Editing a nanobody against an ArsR/SmtB metalloregulator

The target was a metalloregulator ArsR/SmtB family transcription factor from Actinomycetota.

Target sequence: MAQALKLSKSPKELTSLAEQYKALGDETRLRLMMAVSSSEGSEACVCELTPETGLAQSTVSHHLKLLVDSGLLSRTQRGKWAYYALTAAAKKLLK

Starting nanobody, numbered sequentially rather than by an antibody scheme: QVQLVESGGGVVQPGRSLRLSCAASGFTNSYYVMGWYRQAPGKQRELVAYITSFFGTTRYADSVKGRFTISRDNSKNTMYLQMNSLKPEDTAVYYCARSYFNRRSAPYWGQGTQVTVSS

All structures and binding effects here came from computation, not from experiments.

1. The Asn29Leu edit in CDR1 was predicted to help binding greatly, and this design replaced the start as the incumbent. Neither side chain touched the target steadily. Elsewhere, binder Phe101 gained a backbone-to-backbone hydrogen bond with target Ser38, while binder Tyr31 left target Met34 and Ser38, and binder Arg104 lost a hydrogen bond to the backbone of target Glu40. Leucine may have changed how the loops settled, but the contacts did not explain so large a gain.

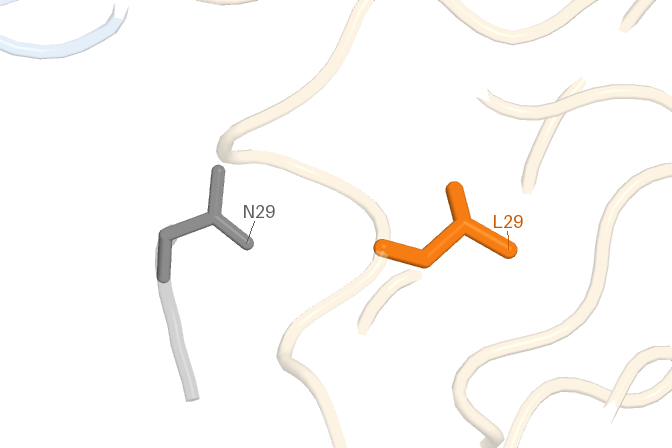
Asn29Leu, with the old side chain gray and the new one orange; target residues, blue in close-ups, are too distant to appear here. In every panel, a dashed line is a polar contact in that particular model; the text follows the consensus of the predictions, so the two can differ.

2. The Phe101Ser/Ser105Lys design, edited in CDR3, was predicted to bind far less strongly than the incumbent. The phenylalanine had rested against target Ala35, Leu49 and Glu52, a surface that the small serine only grazed. Lysine formed a salt bridge with target Glu40 but gave up both of Ser105's hydrogen bonds to it. Either edit could have caused the drop.

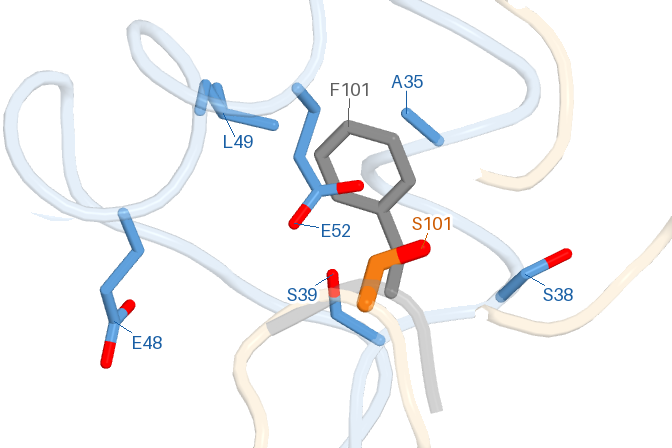
Phe101Ser among target Ala35, Ser38, Ser39, Glu48, Leu49 and Glu52.

3. Against the incumbent, Phe54Gln/Phe55Met came out far worse in predicted binding. These CDR2 rings had covered a largely helical patch, Phe54 on target Arg31, Met34, Ala35 and Ser38, and Phe55 on target Arg31, Leu32 and Thr53. With polar glutamine and flexible methionine, the binder could not be placed reliably. Lost aromatic packing was a plausible cause, though the two edits could not be separated.

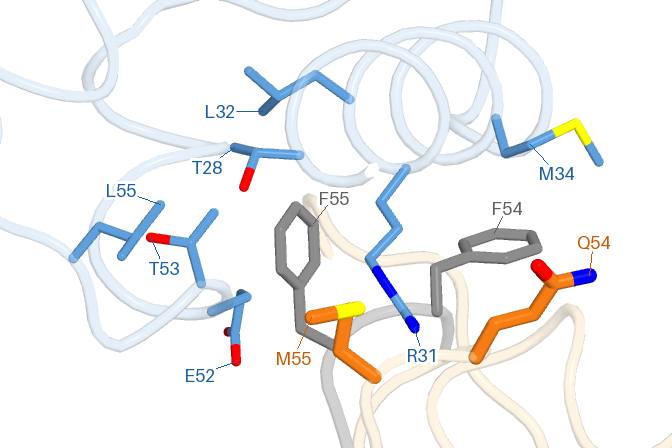
Phe54Gln/Phe55Met laid onto the earlier pose, near target Arg31, Leu32, Met34 and Thr53.

4. The Phe55Tyr edit was predicted to hurt binding badly. It added only a hydroxyl to the ring lying against target Arg31, Leu32 and Thr53, yet no dependable complex emerged. That spot may have lacked the room, or a hydrogen-bond partner, for a polar tip.

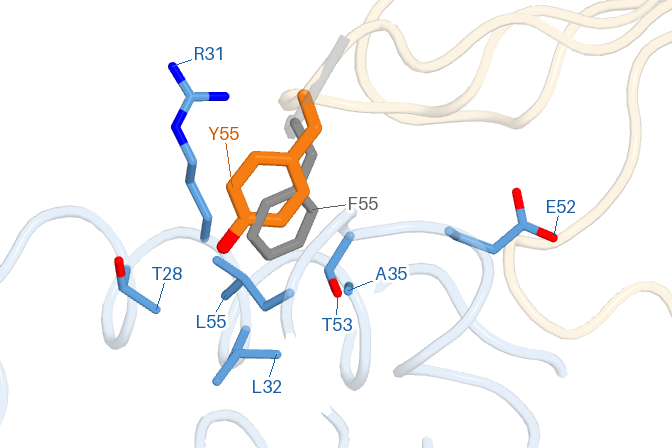
Phe55Tyr with nearby target residues including Arg31, Leu32 and Thr53.

5. Assessed for binding, Tyr100Gln/Phe101Asn was modelled as far weaker than the incumbent. Binder Tyr100 had leaned on target Ser39 and Glu40, and binder Phe101 on target Ala35, Leu49 and Glu52. Exchanging both CDR3 rings for smaller amides left the binder's placement uncertain, and this design alone could not show which loss mattered.

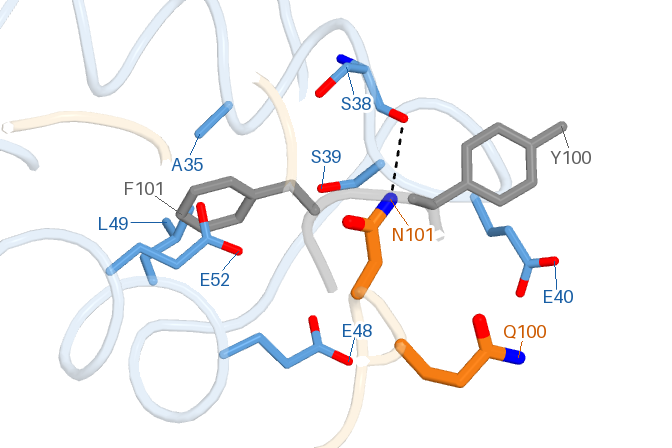
Tyr100Gln/Phe101Asn near target Ala35, Ser39, Glu40, Leu49 and Glu52.

6. Compared with the incumbent, Phe54Ile was computed to bind far worse. Isoleucine kept the backbone hydrogen bond to target Arg31 and the packing against Arg31, Met34 and Ala35, but no longer reached Ser38. Around target Glu52, binder Ser53 and Ile54 gained hydrogen bonds while binder Tyr50 and Thr57 lost theirs. Hydrophobicity alone seemed insufficient: a branched side chain may have seated CDR2 differently from a flat ring.

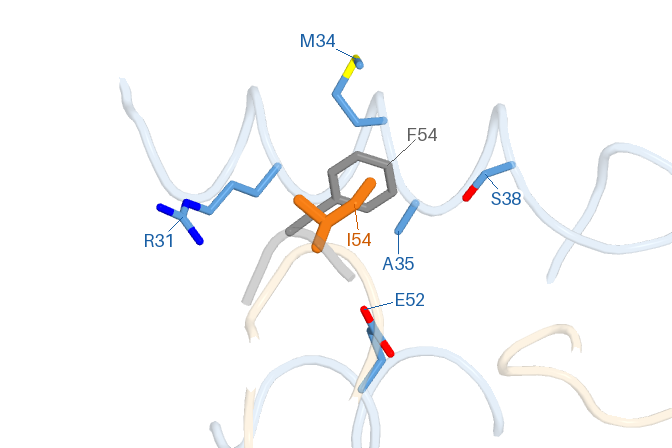
Phe54Ile beside target Arg31, Met34, Ala35, Ser38 and Glu52.

7. The Tyr100Glu edit sharply reduced predicted binding. A ring that had lain against target Ser39 and Glu40 became a carboxylate, and no trustworthy pose was found. Lost packing could account for this, perhaps compounded by repulsion from target Glu40.

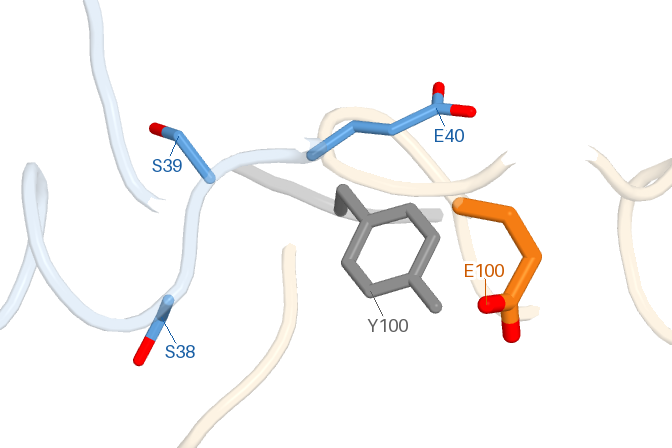
Tyr100Glu laid onto the earlier pose beside target Ser38, Ser39 and Glu40.

8. The Phe101Asn design was expected to bind about as strongly as the incumbent, which stayed in place. Asparagine gave up the ring's contacts but hydrogen-bonded to target Ser39 and the backbone of target Ala35, which may have compensated. Binder Phe55 also reached target Thr28, while binder Tyr50 and Arg59 lost their bonds to target Glu52 and Pro51. This tolerance pointed to Tyr100Gln, alone or in combination, as the problem in design 5.

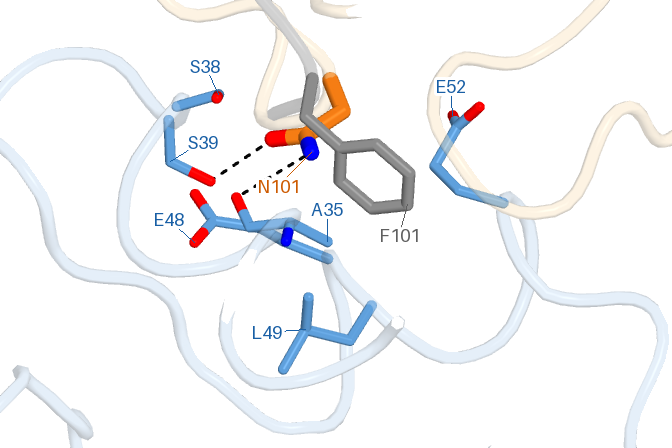
Phe101Asn among target Ala35, Ser38, Ser39, Glu48, Leu49 and Glu52.

9. Set against the incumbent, Phe55Tyr/Arg104Leu was far worse in modelled binding. Leucine removed the charge that had paired binder Arg104 with target Glu43 and Glu48, and the complex had no reliable arrangement. Since Phe55Tyr had already been very costly alone, the leucine's share remained unknown.

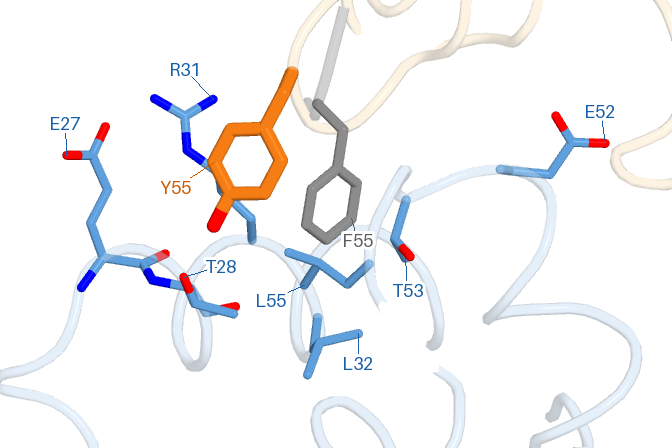
Phe55Tyr laid onto the earlier pose, near target Thr28, Arg31, Leu32 and Thr53.

10. The Arg104Val edit was predicted to weaken binding severely. Short, uncharged valine made no lasting target contact where arginine had formed salt bridges with target Glu43 and Glu48. Hydrogen bonds around target Glu52 also rearranged, and binder Phe101 lost its backbone bond to target Ser38. The acidic pair appeared to favor a long, positive partner.

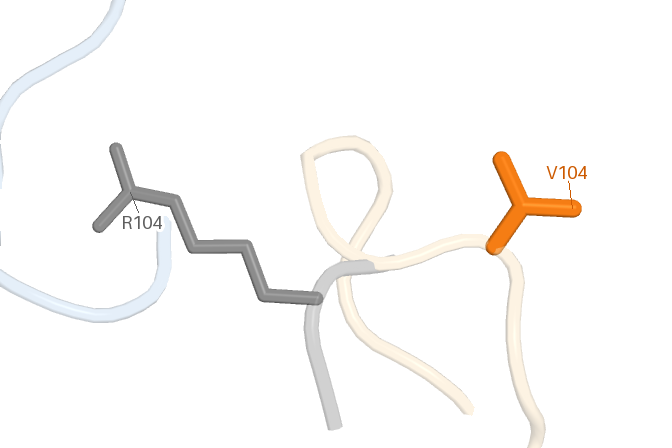
Arg104Val, with the old binder laid onto the new pose and no target residue near enough to draw.

11. The Ser105Glu design was predicted to bind less strongly than the incumbent. Serine had hydrogen-bonded to target Glu40 through both backbone and side chain, whereas glutamate held no steady contact, plausibly because like charges repel. Its binder neighbors suffered too, as Asn102 lost a hydrogen bond and Arg104 a salt bridge, both with target Glu43.

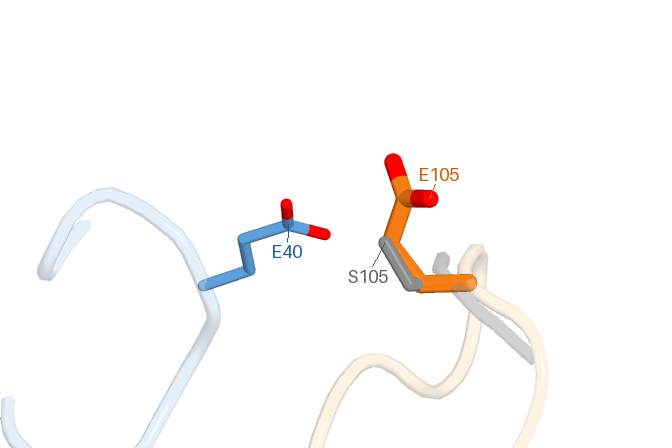
Ser105Glu beside target Glu40.

12. Relative to the incumbent, Thr52Ser/Thr57Ile was computed to bind better, and both CDR2 edits were carried forward. Each threonine had hydrogen-bonded to the backbone of target Glu52. Serine kept only the packing against that residue, while isoleucine lay across target Glu52 and Thr53. Binder Phe55 and Phe101 added contacts with target Glu52 and Ser39, respectively. Broader packing may have outweighed the lost bonds, though neither edit was tested alone.

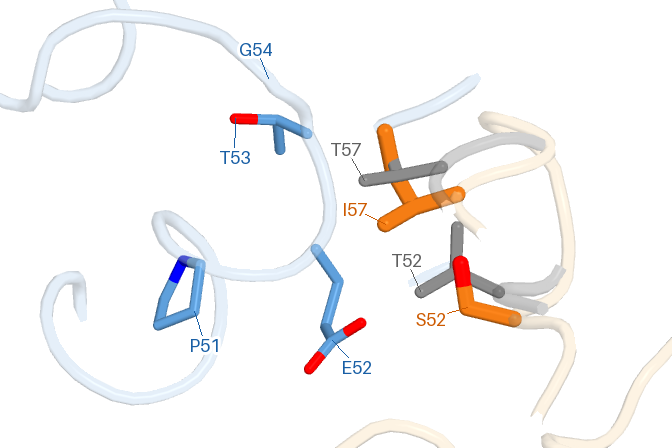
Thr52Ser/Thr57Ile beside target Pro51, Glu52, Thr53 and Gly54.

13. The Val33Ile/Thr58Ile pair helped predicted binding, and this design became the incumbent. In CDR1, the slightly longer Ile33 reached target Glu52, which valine had not steadily touched. Binder position 58 stayed off the interface before and after. Binder Ser52 traded packing for a hydrogen bond to target Glu52, while CDR3 lost some contact with target Ser38 and Ser39. A snugger fit around that glutamate was a plausible reason, but an indirect effect of Ile58 remained possible.

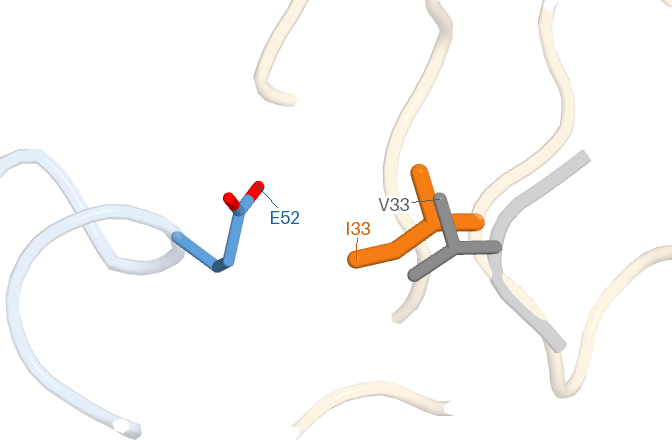
Val33Ile beside target Glu52.

14. The Ser105Met design was modelled as binding far less strongly than the incumbent. Methionine rested against target Glu40 without either of serine's hydrogen bonds, and binder Ser52 lost its hydrogen bond to target Glu52. Some added packing elsewhere did not make up the difference, suggesting that a small hydroxyl suited target Glu40 better than nonpolar bulk.

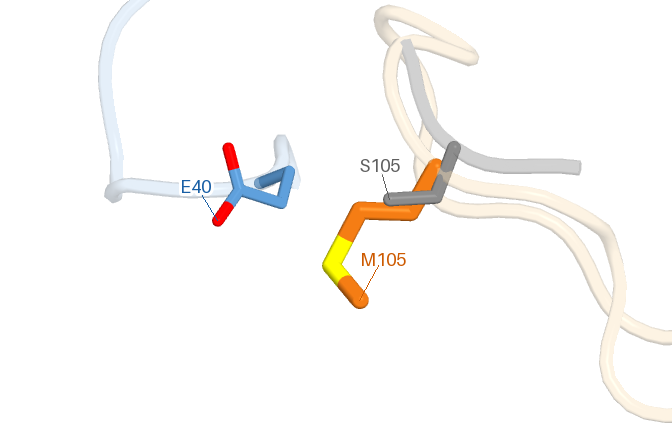
Ser105Met beside target Glu40.

15. Next to the incumbent, Phe55Leu fared far worse in predicted binding. The ring had by now spanned target Arg31, Leu32, Glu52 and Thr53, and leucine yielded no convincing pose. Together with the tyrosine result, this suggested that the site favored a side chain both flat and nonpolar.

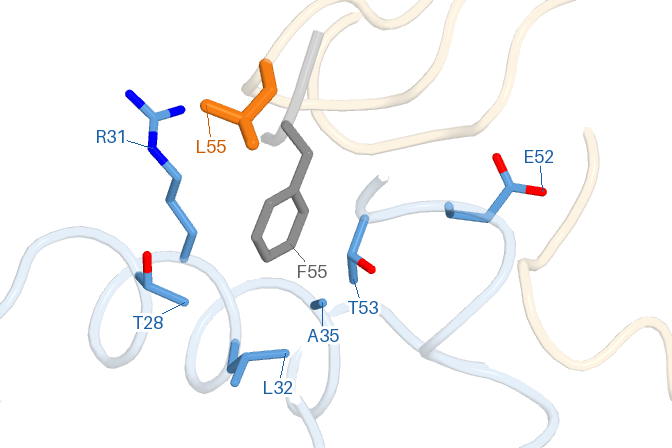
Phe55Leu laid onto the earlier pose, near target Arg31, Leu32, Glu52 and Thr53.

16. The Ser52Glu/Ile57Thr pair was predicted to hurt binding greatly. It put a negative charge where binder Ser52 had hydrogen-bonded to target Glu52, and removed the isoleucine covering target Glu52 and Thr53. The binder's position became uncertain. Repulsion seemed the likelier cause, since earlier incumbents had accommodated Thr57, but the glutamate was not tried alone.

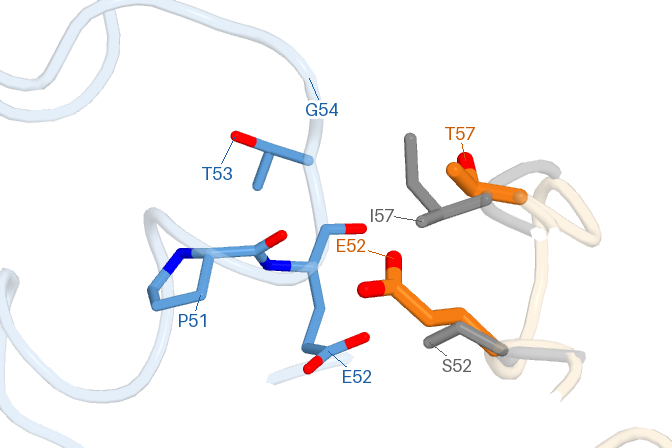
Ser52Glu/Ile57Thr laid onto the earlier pose beside target Pro51, Glu52, Thr53 and Gly54.

17. The Asn102Arg design was expected to bind far more weakly than the incumbent. Asparagine had nestled against target Ser39, Glu40 and Glu48, hydrogen-bonding to the backbone of target Glu40 and Glu43. Arginine merely brushed target Glu52, which also lost its bonds to binder Tyr50 and Ser52. Even on this acidic surface, positive charge apparently could not replace a compact amide fitted to the backbone.

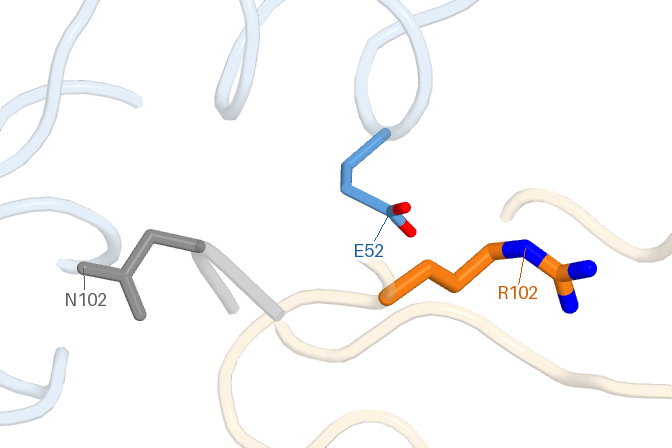
Asn102Arg near target Glu52, with the old binder laid onto the new pose.

18. Against the incumbent, Tyr100Arg/Phe101Asn was computed to bind far worse. Arginine touched target Glu40, as tyrosine had, but formed no salt bridge. Asparagine contacted target Ala35 and Ser39 without reaching Leu49 or Glu52. The earlier neutrality of Phe101Asn cast suspicion on the loss of tyrosine, although that comparison had used a different incumbent.

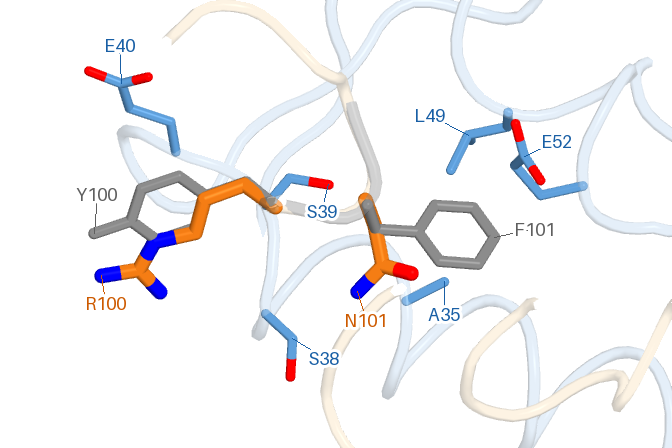
Tyr100Arg/Phe101Asn among target Ala35, Ser38, Ser39, Glu40, Leu49 and Glu52.

The best design overall was design 13, carrying Asn29Leu/Val33Ile/Thr52Ser/Thr57Ile/Thr58Ile. It was predicted to bind far better than the start, with a confidently modelled interface.

Final sequence: QVQLVESGGGVVQPGRSLRLSCAASGFTLSYYIMGWYRQAPGKQRELVAYISSFFGIIRYADSVKGRFTISRDNSKNTMYLQMNSLKPEDTAVYYCARSYFNRRSAPYWGQGTQVTVSS

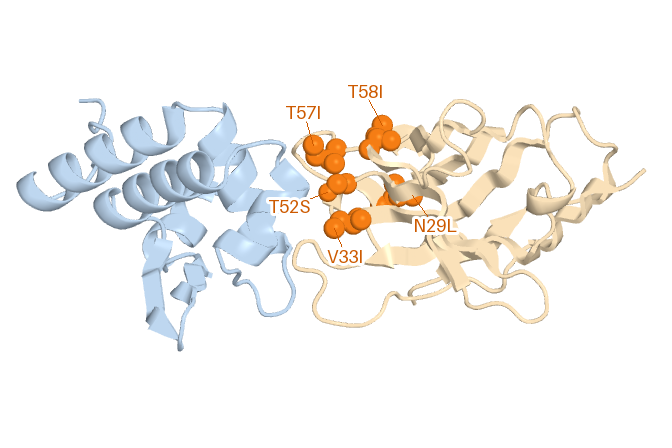
The final complex, with the target pale blue, the binder pale orange and side chains that differ from the start as orange spheres.

The predictions favored a binder that met the target's helical patch with rings and its acidic loop with well-placed polar groups. On the helical side, that meant phenylalanine at binder positions 54 and 55, over target Arg31, Leu32, Met34 and Ala35. Target Glu52 was enclosed by packing from binder Ile33 and Ile57, hydrogen bonds from Tyr50 and Ser52, and a salt bridge from Arg103. Binder Leu29 was strongly favored despite making no steady contact.

Along target Ser39 to Glu48, the predictions favored the binder's aromatic Tyr100, compact amide Asn102, long positive Arg104 and small hydroxyl-bearing Ser105. Binder position 101 accepted either phenylalanine or asparagine in the one direct comparison. The edits to avoid were acids facing the target's glutamates, larger side chains at binder positions 102 and 105, loss of the ring at 100 or the charge at 104, and even conservative-looking replacements for the two CDR2 phenylalanines.